Designing a minibinder against [ribosomal protein bS18]-alanine N-acetyltransferase

This site on the actinomycete [ribosomal protein bS18]-alanine N-acetyltransferase mixes aromatic rings with acidic side chains and arginines. A binder must cover nonpolar surface while compensating polar groups for the water they lose. Every structure and effect on binding described here comes from computation, not experiment.

Target sequence: MTVRLEPLRDEDLPRCAELEKALFPGEDPWSVRAFQFELENGNHYVGAHVEPDGLVGYAGIAMLGSPGHYEGEIHTIGVDPGHQGKGIGKALLRDLLDHADKAHAPVFLEVRTDNVPAIRLYETHGFEQIGLRRRYYQPSGADAYTMARPGRTSE

Starting binder, 63 residues: MDVLEAARRVARRYRAVGVELVRADDDDDQYTFRFEFDDGEVQYVFFRRADEDHYYYSFLPRL

Predicted structure:
């Protein structure tokens, strides 16, 4: 199976919203509107494609701040439940981190405290748990860990 | 800037018809608002302080 990463396009967004509903039932999944605003804000979004299924994953990072002082904030990484466990999430994560590394930016994210596979993935990519946000997710009220990855220096 | 003022500006930009604070963490200056749109759709928007004059905001992240 060959996974192809490409910039996320407006035509991909209905499929992203479908995947959101499959991934986050009862957790206020993102609609097309949310993805549209992310793209309009200039955030870096990538889609994962496989033949013949089409789009099976997406991820996005916002670069916040100003030149020389950017920080990255990962907003989403989602993979079609039928395609999980095949390295697609890892490829998506690496794409976002490569983008942040061009700016030498530290990267931050929130993740459900019970999402052990995701937490382990982030830990193997340089993230450390730095905090807890009680009742972070709405409407469920689920808790999140805050995780951070230090920025690279230009040494 | 007051976070309610920030949330109202974002609601105007996104054409939300309703805005309700549903989570506040004053110690960390972080807030979540429930936005309602004219088609009945609901989305949650997270705000955190960027500096004295600004908040960063996004639809509540999904990880």

Replacements always refer to the binder. Each candidate is made from the best design so far and compared with it, and only improvements carry forward.

1. Is Tyr44Ser + Arg62Val likely to make the binder stickier? No, it is predicted to be less sticky. In the binder's tail, Arg62 lies against target Phe24 and Trp30 and bonds with Glu27, Asp28 and His75; valine keeps only Phe24. On strand 3, Ser44 trades packing against target Asp28, Gln138 and Pro139 for a hydrogen bond to Asp28. Either loss could be responsible.

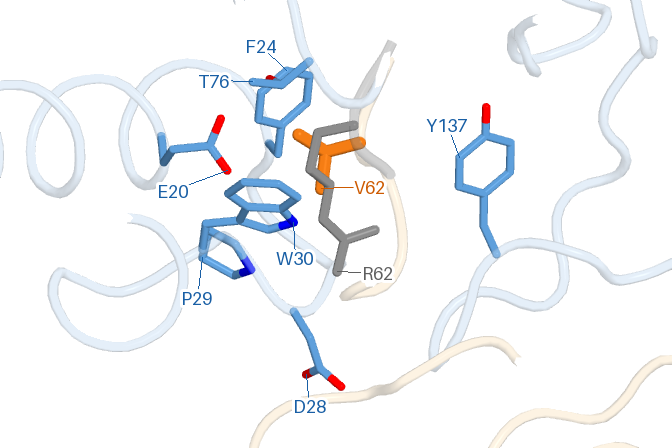
Arg62Val near target Phe24, Asp28 and Trp30, with the old side chain gray, the new one orange and target residues blue. Dashes in these pictures mark polar contacts in a single prediction; a bond that most other predictions lack is treated as absent in the text.

2. Does Leu60Phe help, hurt or leave binding alone? It is predicted to hurt. The tail's Leu60 nestles against target Tyr136, Tyr137 and Gln138 while its backbone bonds to Trp30. A rigid ring may not fit here, though the model yields no reliable placement to inspect.

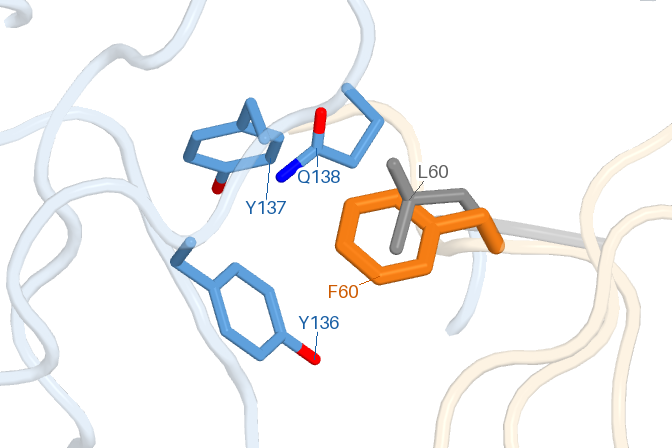
Leu60Phe beside target Tyr136, Tyr137 and Gln138.

3. Does Tyr14Leu + Leu60Met sacrifice binding strength? No, predicted strength is preserved. Leu14 on the helix still meets target Phe37. Met60 keeps target Trp30 and Tyr136 but leaves Tyr137 and Gln138. New contacts from binder Arg23 and Thr32 to target Gln138 may compensate.

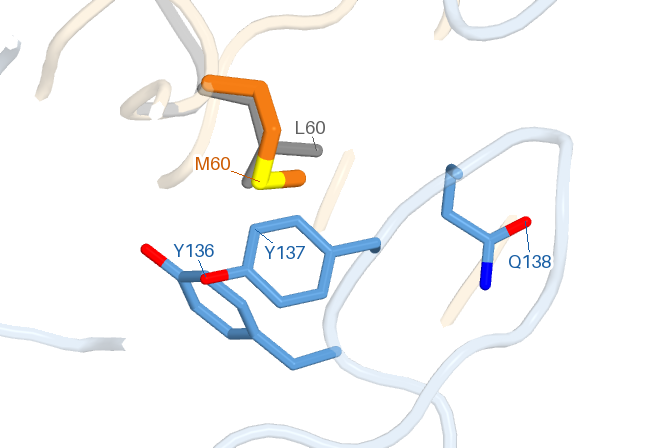
Leu60Met beside target Tyr136, Tyr137 and Gln138.

4. Can you tell whether Arg13Lys damages the interface? Binding is expected to hold. The helix's arginine hydrogen-bonds to target Asn41, which lysine only grazes, suggesting that this bond contributes little.

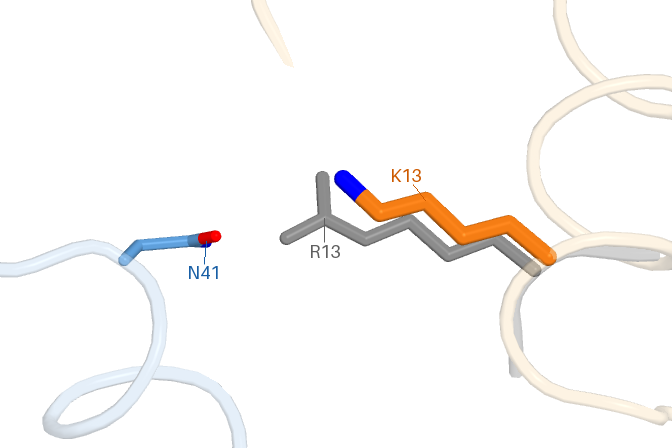
Arg13Lys near target Asn41.

5. What consequence does Arg62Gln have for binding? Predicted binding becomes stronger. Glutamine gives up the salt bridge to target Asp28 but keeps packing against Phe24 and bonding to the Asp28 and His75 backbones. Binder Leu63 gains backbone hydrogen bonds to target Arg112 and Tyr137, so a shorter polar side chain may let the tail settle better. Gln62 carries forward.

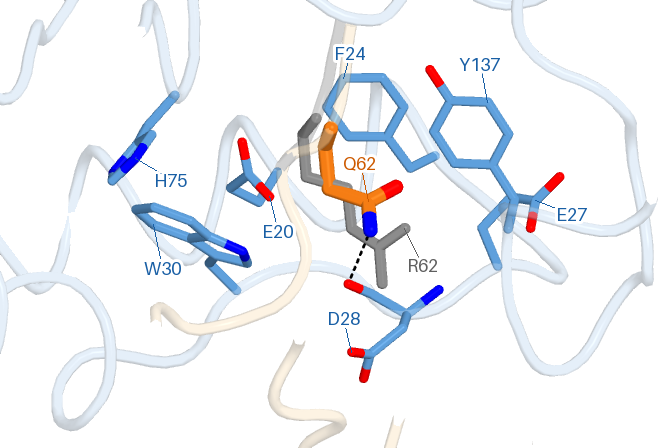
Arg62Gln among target Phe24, Asp28, Trp30 and His75.

6. Is Phe59Pro likely to make the binder stickier? Yes, it is predicted to be far stickier. On strand 4, proline retains the contacts with target Trp30, Ala34 and Phe37 and adds Glu38. Binder Gln43 shifts from hydrogen bonding to packing against target Ala34 and Phe37. The compact ring may allow a closer fit while restraining the backbone ahead of the tail. Pro59 joins the best design so far.

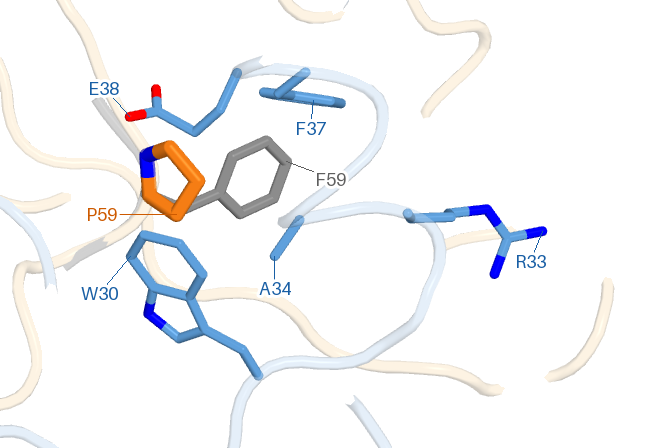
Phe59Pro near target Trp30, Ala34, Phe37 and Glu38.

7. How does Asp28Arg rate: helpful, harmful or neutral? Neutral, by prediction. This binder loop loses its salt bridge to target Arg133 and sets a positive charge against it. Binder Gln30 also loses its bond there. The contacts do not explain why this costs so little.

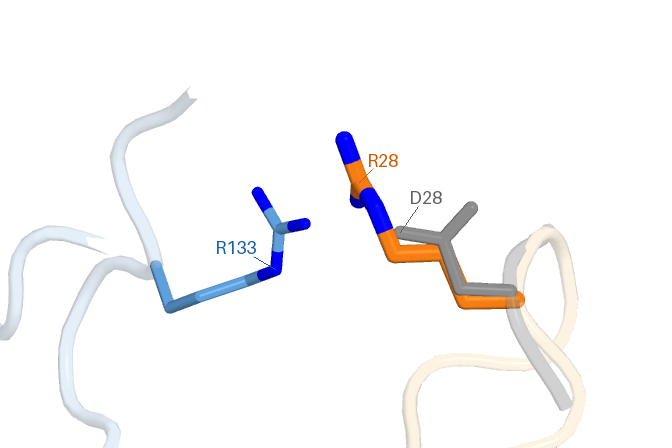
Asp28Arg beside target Arg133.

8. Does Arg15Asp sacrifice binding strength? No, computed strength is preserved. Neither residue at this loop position makes lasting contact with the target, which probably explains why reversing the charge is tolerated.

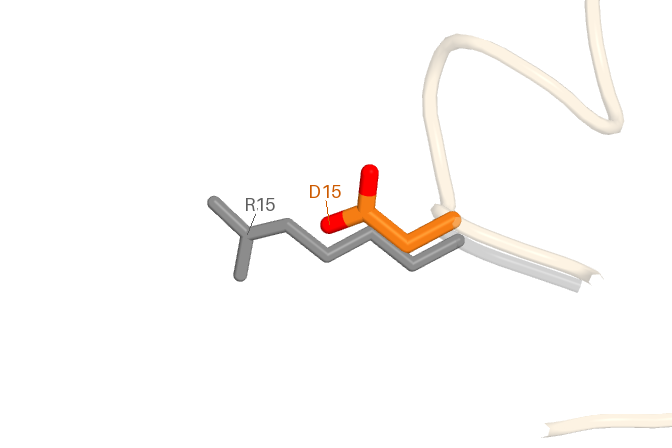
Arg15Asp, with no target residue close enough to draw.

9. Would Pro61Tyr damage the interface? Yes, predicted binding suffers greatly. The tail's proline rests against target His75, while tyrosine also reaches Glu73, Glu110 and Tyr136. However, binder Gln62 and Leu63 lose hydrogen bonds to target Arg112, and binder Val22 leaves target Gln138. The added bulk may disturb how the binder sits.

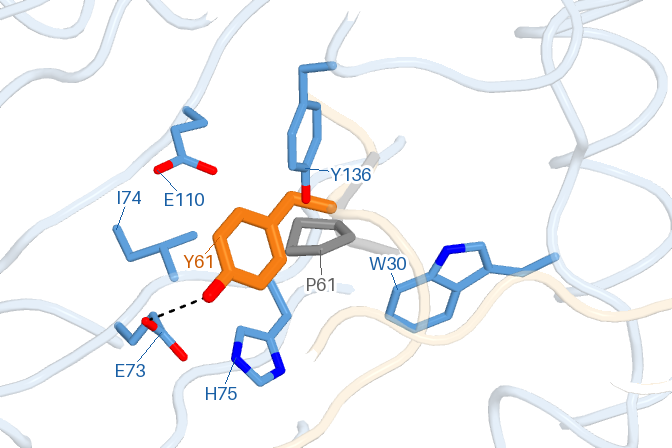
Pro61Tyr among target Glu73, His75, Glu110 and Tyr136.

10. What does Asp29Gly do to binding? Modelled binding is essentially unchanged. This strand 2 position has no persistent target partner before or after. Binder Gln62 and Leu63 lose bonds to target Arg112 here too, so that loss alone probably cannot explain the previous result.

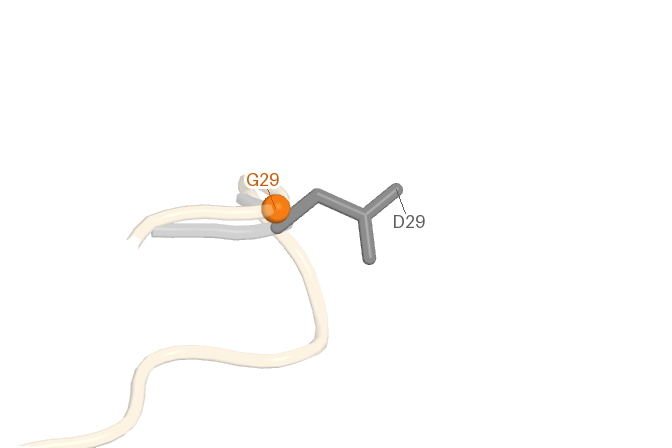
Asp29Gly, with no target residue within drawing range.

11. Is Arg48Glu likely to make the binder stickier? No, predicted binding stays about the same. On strand 3, salt bridges to target Glu71 and Glu73 give way to a negative charge near Glu73. Water may screen these charges, but the contacts alone would suggest a penalty.

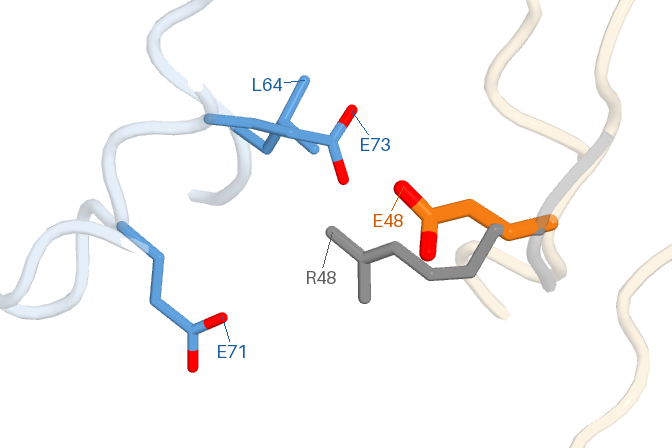
Arg48Glu near target Leu64, Glu71 and Glu73.

12. Is Tyr14Asn + Leu60Gln helpful, harmful or neutral? The prediction is neutral. Asn14 still touches target Phe37. Gln60 leaves target Tyr136 but keeps Trp30, Tyr137 and Gln138, adding a bond to the Gln138 backbone. A flexible polar side chain seems acceptable here, at least in this pairing.

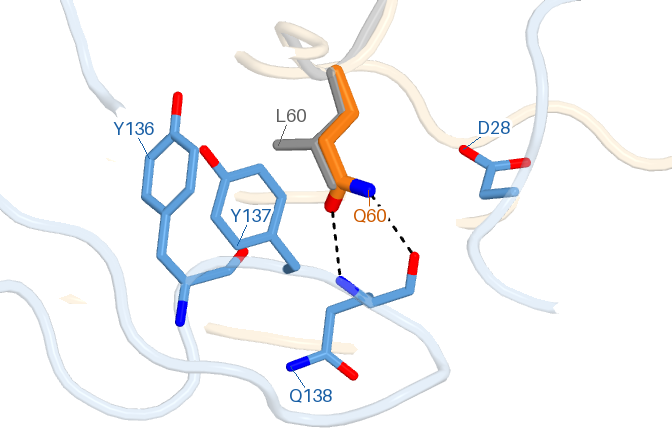
Leu60Gln beside target Tyr136, Tyr137 and Gln138.

13. Does Tyr56Phe sacrifice binding strength? Yes, predicted strength falls. The ring on strand 4 still lies against target Leu64, but without its hydroxyl it cannot bond to the Gly65 backbone. That bond probably matters, although binder Gln43 and Gln62 also lose contacts.

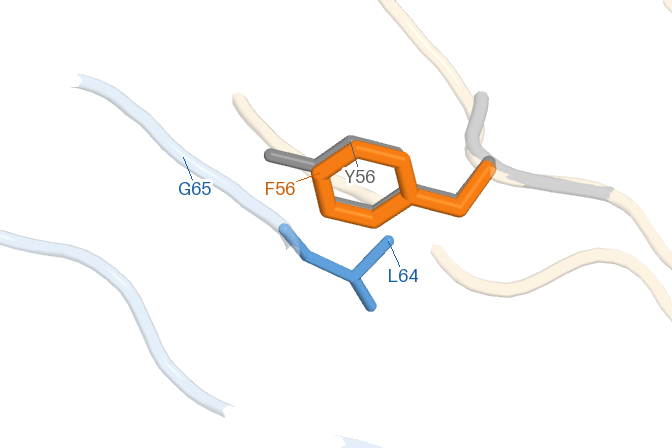
Tyr56Phe beside target Leu64 and Gly65.

14. Can you tell whether Tyr56Ile damages the interface? Binding is expected to suffer. Isoleucine likewise keeps target Leu64 and loses Gly65. Two different nonpolar shapes share this loss, strengthening the inference that the hydroxyl is useful.

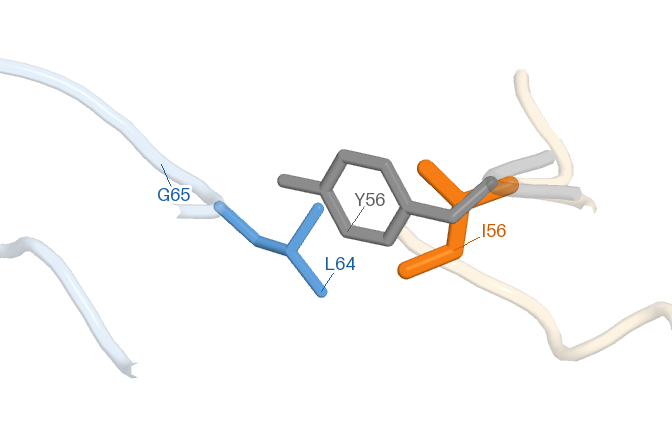
Tyr56Ile beside target Leu64 and Gly65.

15. What consequence does Pro61Ser have for binding? Essentially none is predicted. Serine stays against target His75 and adds hydrogen bonds with Glu110, Tyr136 and Tyr137. Losses elsewhere, including binder Pro59's contact with target Ala34, may offset these. Small size seems more important here than proline's ring.

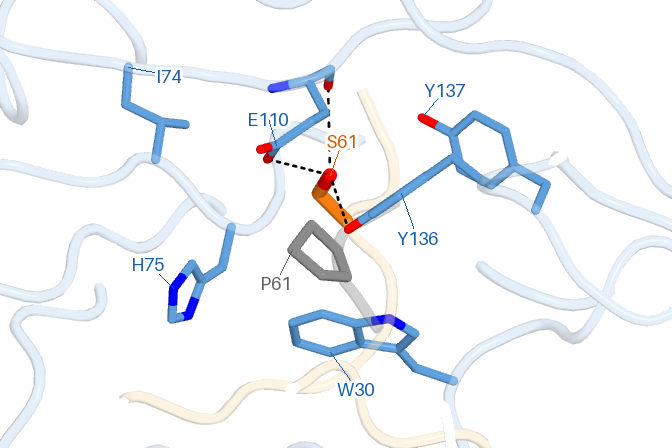
Pro61Ser among target His75, Glu110, Tyr136 and Tyr137.

16. Is Arg48Gln + Pro61Ile likely to make the binder stickier? No, it is predicted to be far less sticky. Gln48 exchanges its salt bridges for a hydrogen bond to target Arg133. Ile61 presses against target Glu73, His75 and Glu110, as tyrosine did, and binder Val22 again leaves target Gln138. Since position 48 tolerates charge reversal, bulk at 61 is the likelier cause, though this pair does not isolate it.

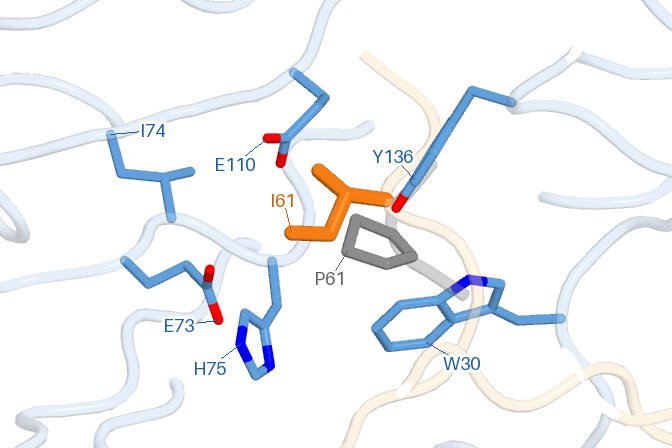
Pro61Ile among target Glu73, His75 and Glu110.

17. Does Phe37Val + Leu60Tyr help, hurt or make no difference? It is predicted to hurt badly. Beforehand, binder Phe37 on strand 2 meets target Arg33, and binder Leu60 lies along target Tyr136 to Gln138. Neither new residue can be placed reliably. The result echoes Leu60Phe, but losing the binder's ring at 37 may also contribute.

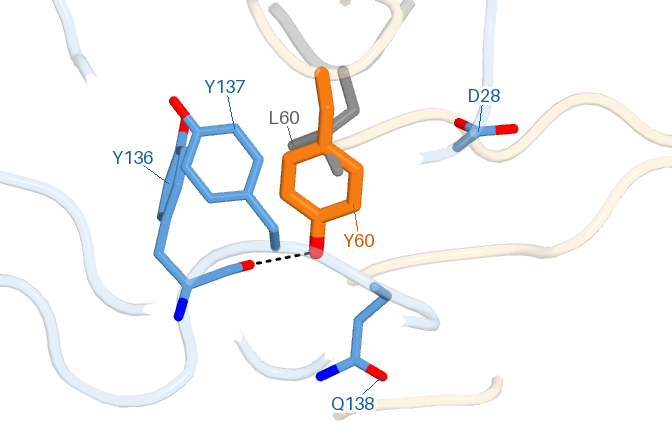
Leu60Tyr beside target Tyr136, Tyr137 and Gln138.

18. Does Arg23His + Gln43Ile sacrifice binding strength? No, predicted strength improves. On strand 1, His23 keeps the bond to target Arg134's backbone, loses that to Arg135, and packs against Arg135 and Gln138 instead of Tyr136. On strand 3, Ile43 adds target Arg33 to its contacts with Ala34 and Phe37, a patch that plausibly suits a nonpolar side chain. Their contributions cannot be separated, and both are kept.

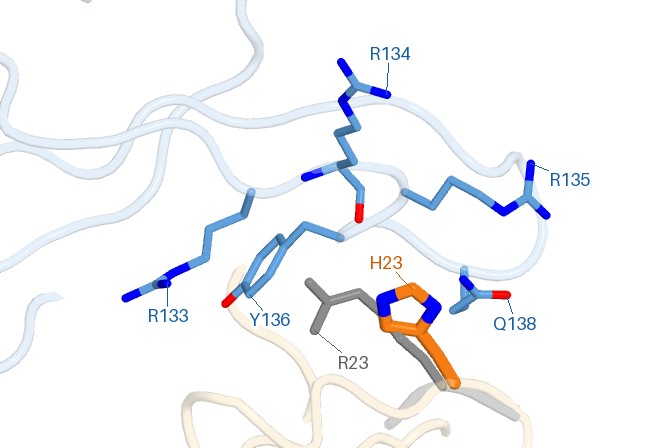
Arg23His near target Arg134, Arg135, Tyr136 and Gln138.

The best design overall carries Arg23His + Gln43Ile + Phe59Pro + Arg62Gln. Its interface is modelled with confidence, and its predicted binding is far better than that of the starting design.

Final sequence: MDVLEAARRVARRYRAVGVELVHADDDDDQYTFRFEFDDGEVIYVFFRRADEDHYYYSPLPQL

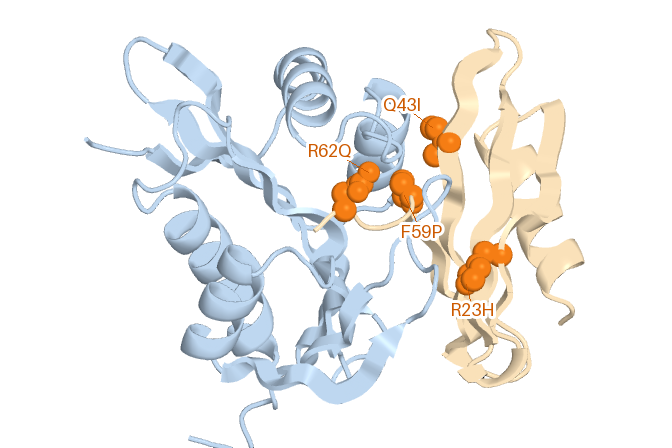
The final complex, with the target pale blue, the binder pale orange and side chains that differ from the start as orange spheres.

For this target, the predictions favor a closely fitted strand 4 and tail. They prefer tyrosine at binder position 56, reaching target Gly65, and proline at 59, against target Trp30 and Ala34. Position 60 suits a flexible, nonaromatic residue such as leucine, and 61 a small one beside target His75. Glutamine is favored at 62, bonding to the target's Glu27 and Asp28 backbones, while binder Leu63, never varied, sits among target Ile74, Ile77, Leu109 and Val111. Elsewhere on the binder, His23 and Ile43 are favored as a pair.

Charge at binder positions 15, 28, 29 and 48 appears to matter little. The predictions argue against aromatic rings at 60, bulk at 61 and removing the hydroxyl at 56.